# Fitting an antibody to a redoxin's loop and helix

A tyrosine sits on a loop just ahead of a helix in our target, a redoxin domain-containing protein from Bacillota. The binder, an antibody Fv, is modelled against both loop and helix. Every structure and binding outcome here is a prediction, with no experiment behind it.

Target: MNKLPNLPIQIVGRDNVSNLYDLLGSRPLVLALHRFFGCTLSQYELGNLIREYRSLENPGFDLVVGVQSYPAYIRSLQDRFDGVPVICDVEGELYKALGLGSAADREELGRNPIVAETVAKAKEAGLVHGEDSGNPLQYPGLFVIAPDGEIRYAFRADAPAGLPSLADAAREAGLR

Starting antibody: VH: QVQLQQSGAELVKPGASVKLSCKASGYTLKNSNVNWVRQRPEQGLEWIGWISLKNGNTQYNEKFKGKATLTTDTSSSTAYMQLSRLTSEDSAVYFCARLDLMTDKFYWGQGTLVTVSA VL: DIVMTQSPATLSVTPGDRVSLSCRASQSISINLHWYQQKSHESPRLLIKYVSELDSGIPSRFSGSGSGSDFTLSINSVEPEDVGVYYCQNDEDFVFTFGAGTKLELK

Structure prediction before any mutation:
Amino acid sequence: MNKLPNLPIQIVGRDNVSNLYDLLGSRPLVLALHRFFGCTLSQYELGNLIREYRSLENPGFDLVVGVQSYPAYIRSLQDRFDGVPVICDVEGELYKALGLGSAADREELGRNPIVAETVAKAKEAGLVHGEDSGNPLQYPGLFVIAPDGEIRYAFRADAPAGLPSLADAAREAGLR
Amino acid sequence: QVQLQQSGAELVKPGASVKLSCKASGYTLKNSNVNWVRQRPEQGLEWIGWISLKNGNTQYNEKFKGKATLTTDTSSSTAYMQLSRLTSEDSAVYFCARLDLMTDKFYWGQGTLVTVSA
Amino acid sequence: DIVMTQSPATLSVTPGDRVSLSCRASQSISINLHWYQQKSHESPRLLIKYVSELDSGIPSRFSGSGSGSDFTLSINSVEPEDVGVYYCQNDEDFVFTFGAGTKLELK
């Protein structure tokens, strides 16, 4: 897949967006698709990604995150996202279209050692399991999209955690 | 337009139980949480809990655990609340209020009066 | 559990008055604060969502402000139809808590 598919989306934190391509502007877009937000792995990694984004002066790209959570739930937690728009894709249509995988079962979901490591870090950070939704076996992904919709970088995880940093993704996409 | 229909008024004796219903008409309510709210005479609103019409998950106000039990019948888009071991302190109007999780729209029922009297 | 404290309990007004109703949360709830109006013998009606967002069809004389733990509902020029009870409500993380209400009545 060489181009971002144009799909209908629901988004919190940005107005006048009906389709995925409405997010494209003059700068590259980093699109990070997480599991449902009630999952502490998603909360932990998404939080780190947003903090990294906000620490950058003039990053040269936009950030949008996605979760398999309901819009009403995400609106009830708006301050967690620090002004970063959130795609709410409970049914995972965007995830399927971008070729993201899932574990076959819960044993496989937890097999990679990064899972135990990330769970421990999330617990140490005081994160608590929230609302369940979406696919409980979903793996995350991160994409860097050019203004014309070309996918410059695609990371499709084979574990429920372990997304690259924005710095690593930007470098791999040739933004530096 | 979505309307919520709550069951009719109840007059019951202390120690009894009652089961109240909240049914949506004219619309499928999957992806909704039904909230229950108590209002005793001349008093404010008290949240009791909610139940998901999609999967039956619940969240309760601790004050009402053991007093209220929330259930659903997803085939009829109906939520139920059973109130147990009623006392005169439970005499109130009970509202249901549906939150559509996709649109973030909130719909209130008309309320059901429960009177507990010896 | 979060406690929502509203003051005053009752407010007697004359049409045309500017009024302010206070709501205080026992801990920070960010902007997860909503305001409802309940008229006699009616279900509650949403006025304001997320501190300051007027719900559809709500007159512009209503406004809200605040953040964190202190919030205010203002009515710029009270009208006779504004009598009723006003509730603040927290919904952070889908745990719902109402204040005890402020009764607005005519002198």
């Amino acid at each position: 897949m060489n181009k971002l598919p144009n799909l209908p989306i629901q988004i919190v934190g940005r107005d006048n967006v009906s389709n995925l391509y409405d997010l494209l502007g003059s700068r590259p877009l980093v699109l990070a698709l997480h599991r449902f937000f009630g999952c502490t792995l998603s909360q932990y990694e998404l939080g780190n990604l947003i903090r990294e984004y906000r620490s950058l002066e003039n990053p040269g790209f936009d950030l949008v995150v996605g979760v398999q959570s309901y819009p009403a739930y995400i609106r009830s937690l708006q301050d967690r996202f620090d002004g970063v728009p959130v795609i709410c894709d409970v049914e995972g249509e965007l995830y399927k279209a971008l070729g993201l995988g899932s574990a076959a079962d819960r044993e496989e979901l937890g097999r990679n050692p990064i899972v135990a490591e990330t769970v421990a870090k999330a617990k140490e950070a005081g994160l608590v399991h929230g609302e369940d939704s979406g696919n409980p076996l979903q793996y995350p992904g991160l994409f860097v999209i050019a203004p014309d919709g070309e996918i410059r970088y695609a990371f499709r995880a084979d574990a429920p955690a372990g997304l690259p940093s924005l710095a690593d993704a930007a470098r791999e996409a040739g933004l530096r | 337009q979505v309307q919520l229909q709550q069951s009719g008024a109840e007059l019951v004796k202390p120690g009894a139980s009652v089961k109240l219903s909240c049914k949506a008409s004219g619309y499928t309510l999957k992806n909704s949480n039904v909230n229950w709210v108590r209002q005793r005479p001349e008093q404010g609103l008290e949240w009791i809990g909610w139940i998901s019409l999609k999967n039956g998950n619940t969240q309760y106000n601790e004050k009402f655990k053991g007093k209220a039990t929330l259930t659903t019948d997803t085939s009829s888009s109906t939520a139920y609340m059973q109130l147990s071991r009623l006392t005169s302190e439970d005499s109130a109007v009970y509202f249901c209020a549906r939150l559509d999780l996709m649109t973030d729209k909130f719909y209130w029922g008309q309320g059901t009066l429960v009177t507990v009297s010896a | 559990d979060i406690v929502m404290t509203q003051s005053p309990a009752t407010l007697s007004v004359t049409p045309g008055d500017r009024v302010s109703l206070s709501c205080r949360a026992s801990q920070s709830i960010s902007i997860n604060l909503h305001w409802y109006q309940q008229k006699s013998h009616e279900s509650p009606r949403l006025l304001i969502k997320y501190v300051s967002e007027l719900d559809s069809g709500i007159p512009s004389r209503f406004s809200g402000s605040g953040s964190g733990s202190d919030f205010t509902l203002s009515i710029n020029s009270v009208e006779p139809e504004d009598v009723g009870v006003y509730y603040c409500q927290n919904d952070e993380d889908f745990v719902f808590t109402f204040g005890a209400g402020t009764k607005l009545e005519l002198k």

Numbering runs sequentially along each chain. Antibody residues are marked heavy or light; the others, including that tyrosine, Tyr70, belong to the target. Each mutant is built on, and compared with, the best design so far: the working design.

## Heavy Met102→Lys and light Asn32→Gly

Heavy Met102 rests against Tyr70 and Pro71, while light Asn32 touches Ser76 and hydrogen-bonds to its backbone. Do these changes leave binding intact?

No, predicted binding is severely impaired, and no reliable pose emerges. A charge beside nonpolar rings or the missing asparagine could be responsible.

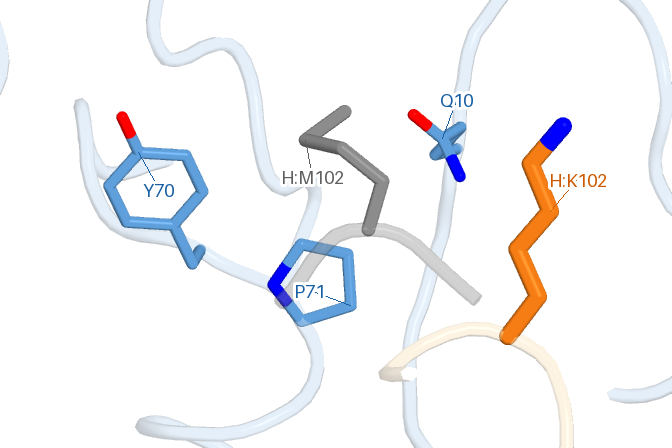
Heavy Met102→Lys laid onto the earlier pose near Gln10, Tyr70 and Pro71, with the old side chain gray, the new one orange and target residues blue. Only one of the repeated predictions is pictured each time, with dashes for its possible hydrogen bonds; the text goes by what most predictions agree on, which may be fewer bonds.

## Heavy Asn31→Met

Heavy Asn31 touches Tyr70 and hydrogen-bonds to it. Could methionine give a tighter hold?

No, the predicted hold is looser. Methionine keeps the contact but loses the hydrogen bond, which probably matters here.

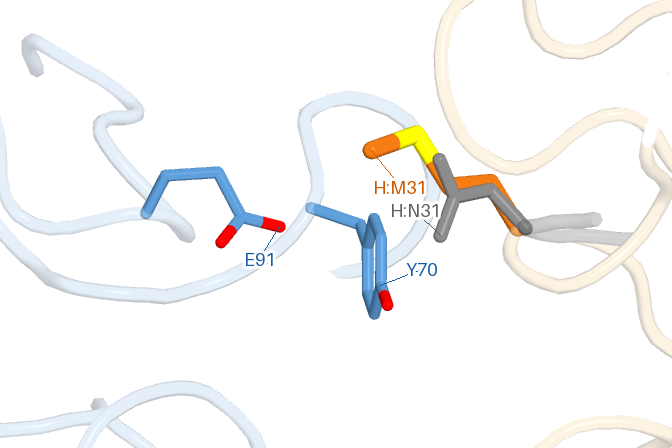
Heavy Asn31→Met near Tyr70 and Glu91.

## Light Tyr50→Asp

Light Tyr50 lies against Arg75 on the helix. Does aspartate raise binding?

It doesn't; predicted binding falls sharply. An acid beside arginine sounds attractive, but the model settles on no dependable arrangement, leaving the cause unclear.

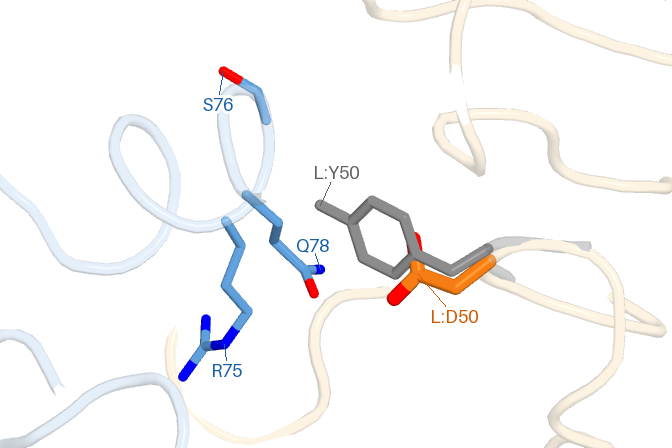
Light Tyr50→Asp laid onto the earlier pose near Arg75, Ser76 and Gln78.

## Heavy Asn31→His and heavy Asp104→Glu

Heavy Asn31 hydrogen-bonds to Tyr70, and heavy Asp104 touches Ala72 and forms a salt bridge with Arg75. Would binding suffer with both replaced?

No, it is predicted to improve, and both changes enter the working design. Histidine preserves the hydrogen bond, while the longer glutamate keeps the salt bridge and also reaches Pro71. Heavy Leu101 now leans on Ala72, and heavy Met102 trades its Pro71 contact for a backbone hydrogen bond to Gln10. The fit may be snugger, though neither change can be credited alone.

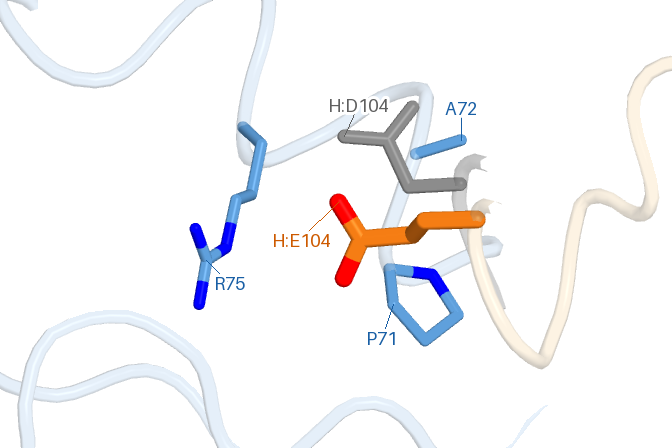
Heavy Asp104→Glu with Pro71, Ala72 and Arg75.

## Heavy Leu101→Ile

Heavy Leu101 nestles against Tyr70 and Ala72, and its backbone hydrogen-bonds to that of Ala72. Is the isoleucine mutant a worse binder?

Yes, far worse in the prediction, with no trustworthy pose. Isoleucine branches closer to the backbone and may crowd that hydrogen bond.

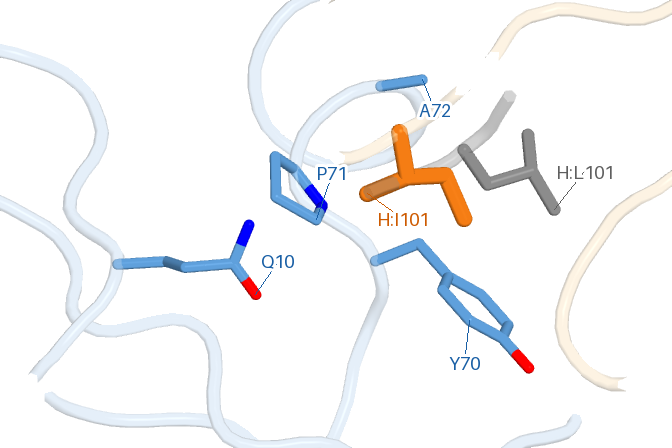
Heavy Leu101→Ile near Gln10, Tyr70, Pro71 and Ala72.

## Light Phe94→Met

Light Phe94 covers Ala72, Tyr73 and Ser76. Does the methionine mutant retain less affinity?

No, it is predicted to have more, and it becomes the working design. Methionine touches Tyr73 and Ser76 but gives up Ala72, so added contact cannot explain the gain. A flexible chain may suit the helix surface better than a rigid ring.

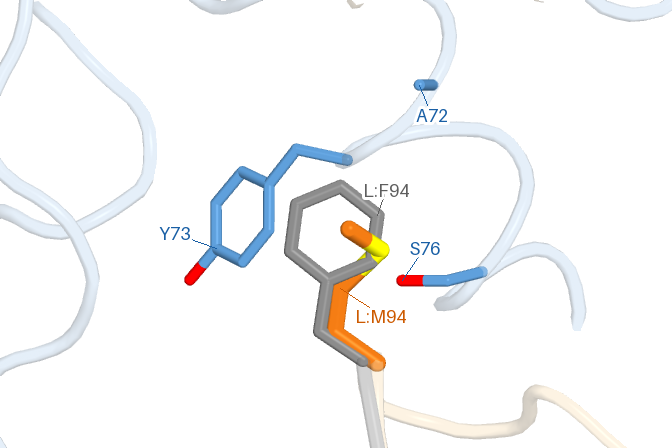
Light Phe94→Met with Ala72, Tyr73 and Ser76.

## Heavy Leu101→Gly

Glycine removes the leucine side chain that meets Tyr70 and Ala72. Does that leave binding intact?

No, computed binding is badly weakened. The backbone hydrogen bond survives and heavy Leu99 now touches Ala72, but this apparently cannot replace the lost nonpolar packing.

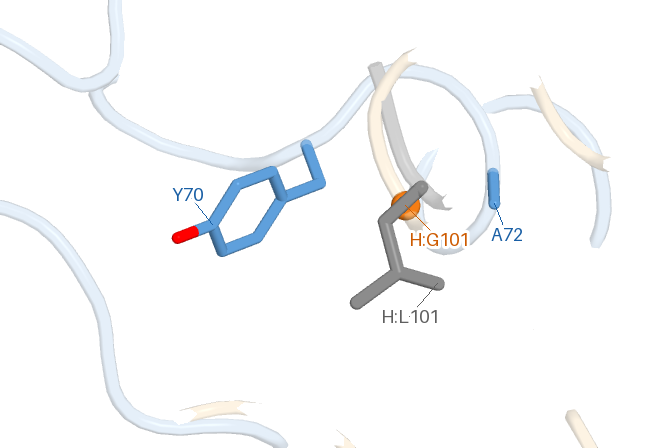
Heavy Leu101→Gly with Tyr70 and Ala72.

## Light Tyr50→Asn and light Asp93→Leu

Light Tyr50 meets Arg75, while light Asp93 touches Leu77 and shares a backbone hydrogen bond with Ser76. Could this pair of changes tighten the hold?

No, the modelled hold loosens. Both new residues keep those contacts, but light Ser30 loses its hydrogen bond to Asp79, and light Glu53 its salt bridge with Arg75. Those losses may contribute, and either change could be responsible.

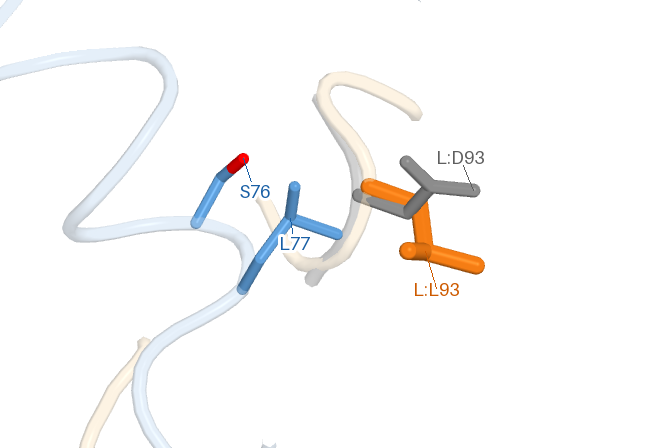
Light Asp93→Leu with Ser76 and Leu77.

## Heavy Leu101→Met

Does methionine raise binding when it replaces the leucine against Tyr70 and Ala72?

It doesn't; predicted binding is about flat, so leucine stays. Methionine keeps the contacts and backbone hydrogen bond and also reaches Tyr73. Like leucine, it is nonpolar and unbranched near the backbone, which may be what this spot needs.

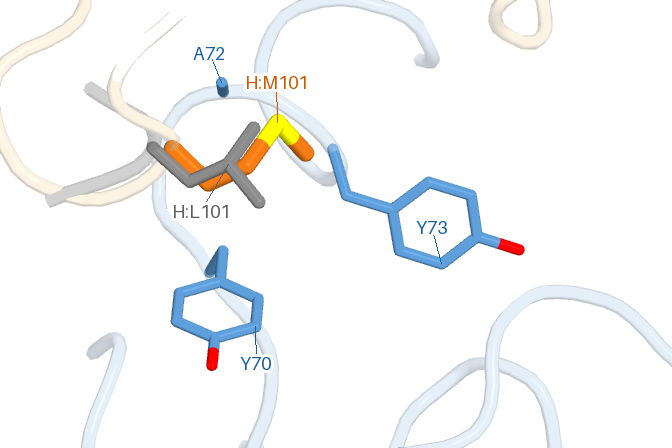
Heavy Leu101→Met with Tyr70, Ala72 and Tyr73.

## Heavy Leu101→Ile and heavy Met102→Leu

Both original residues press on Tyr70 and make backbone hydrogen bonds, heavy Leu101 to Ala72 and heavy Met102 to Gln10. Would binding suffer if both changed?

Yes, it is predicted to suffer greatly, and the pose becomes uncertain. Isoleucine alone already does similar damage, so we learn little about leucine at heavy 102.

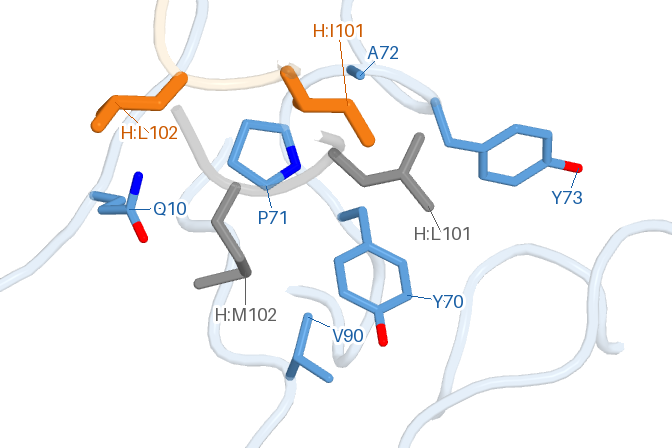
Heavy Leu101→Ile and Met102→Leu laid onto the earlier pose near Gln10, Tyr70, Pro71, Ala72, Tyr73 and Val90.

## Light Tyr50→Gly

Glycine takes away the ring that rests on Arg75. Is this mutant worse than the working design?

No, it is predicted to be roughly equivalent, and tyrosine stays. Glycine makes no lasting target contact, and the links from light Ser30 to Asp79 and light Glu53 to Arg75 disappear. The ring thus seems dispensable, and losing those same links probably does not by itself explain the asparagine mutant's decline.

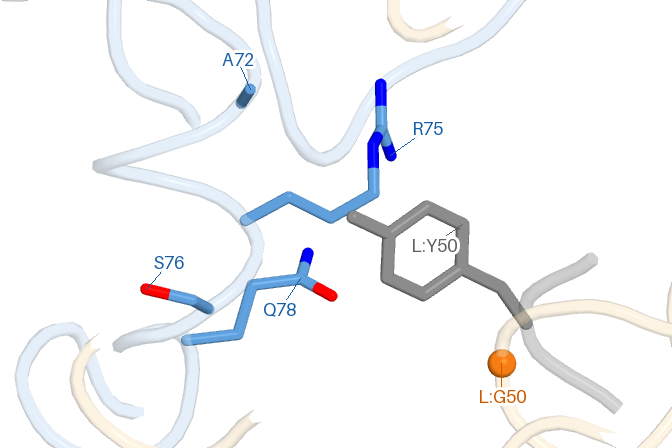
Light Tyr50→Gly near Ala72, Arg75, Ser76 and Gln78.

## Heavy Leu101→Phe and light Asp93→Leu

Heavy Leu101 sits against Tyr70 and Ala72, and light Asp93 against Leu77, with a backbone bond to Ser76. Does this double mutant retain less affinity?

Yes, much less is predicted, and no convincing pose is found. Phenylalanine may be too bulky, but light Asp93→Leu also appears in an earlier weakened mutant and may share the blame.

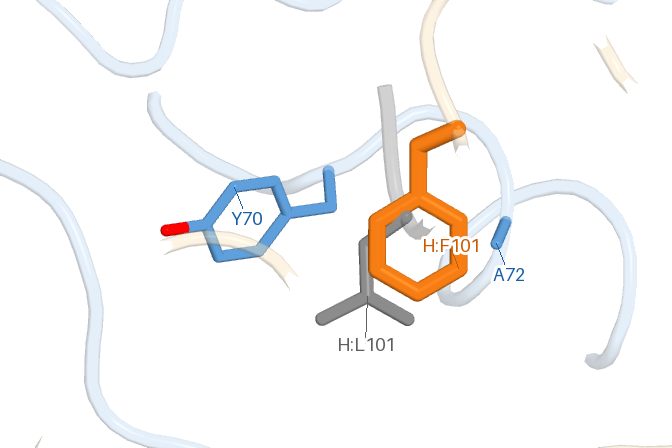
Heavy Leu101→Phe laid onto the earlier pose near Tyr70 and Ala72.

## Light Glu92→Lys

Light Glu92 lies close to Asp79, another negative charge. Does lysine leave binding intact?

Yes, and predicted binding improves, so lysine joins the working design. It forms a salt bridge with Asp79. Turning repulsion into attraction likely outweighs the hydrogen bonds lost from light Ser30 to Asp79 and from light Asn32 to the Ser76 backbone.

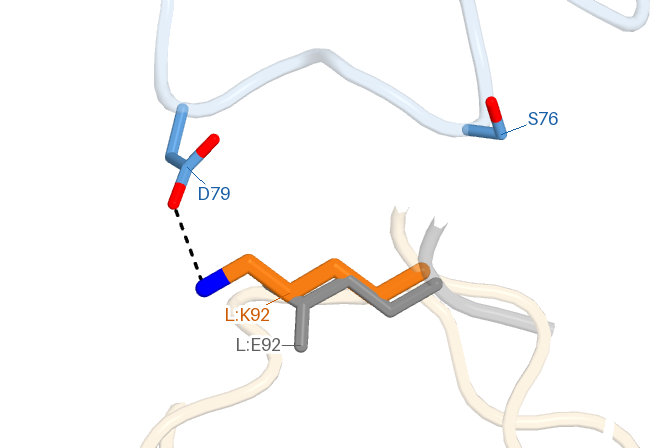
Light Glu92→Lys with Ser76 and Asp79.

## Light Asn32→Met

Light Asn32 now hydrogen-bonds to the Arg75 backbone and touches Ser76. Could methionine tighten the hold?

No, the computed hold is looser, so asparagine stays. Methionine touches both residues but makes no such hydrogen bond, a plausible cause. Light Ile31 also loses contact with Gln78, and light Glu53 its salt bridge with Arg75.

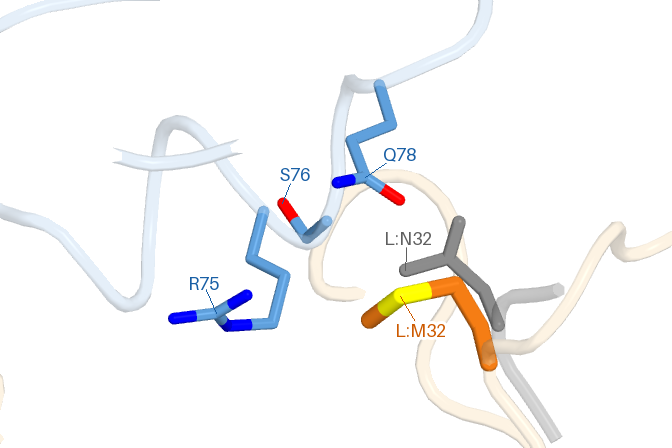
Light Asn32→Met with Arg75, Ser76 and Gln78.

## What this target wants

The best design carries heavy Asn31→His and Asp104→Glu with light Glu92→Lys and Phe94→Met. It is predicted to bind far better than the start, through a confidently modelled interface.

Final antibody: VH: QVQLQQSGAELVKPGASVKLSCKASGYTLKHSNVNWVRQRPEQGLEWIGWISLKNGNTQYNEKFKGKATLTTDTSSSTAYMQLSRLTSEDSAVYFCARLDLMTEKFYWGQGTLVTVSA VL: DIVMTQSPATLSVTPGDRVSLSCRASQSISINLHWYQQKSHESPRLLIKYVSELDSGIPSRFSGSGSGSDFTLSINSVEPEDVGVYYCQNDKDMVFTFGAGTKLELK

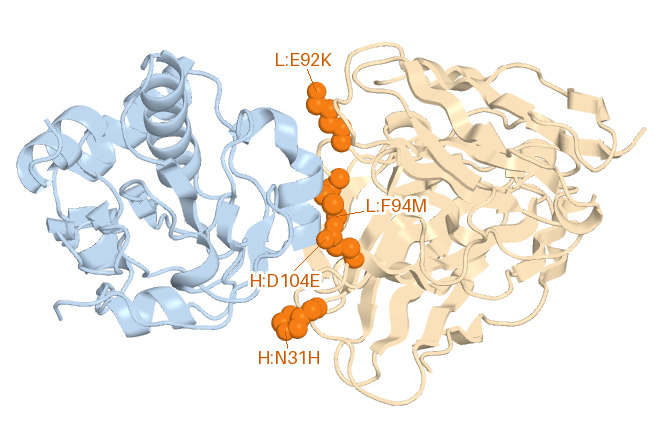
The final complex, with the target pale blue, the antibody pale orange and the changed side chains as orange spheres.

Around Tyr70 and Ala72, the predictions favor leucine or methionine at heavy 101 and a hydrogen-bonding side chain such as histidine at heavy 31. Heavy Met102 is best kept, though it is never changed alone.

Along the helix, they favor complementary charges: glutamate at heavy 104 facing Arg75, and lysine at light 92 facing Asp79. They also prefer flexible methionine at light 94 and asparagine at light 32, where it can bond to the target's backbone. Light 50 accepts tyrosine or glycine.

The predictions argue against isoleucine or glycine at heavy 101, methionine at heavy 31 or light 32, aspartate at light 50, and an acid beside Asp79. Phenylalanine at heavy 101 and leucine at light 93 are suspect, though they appear only alongside other changes.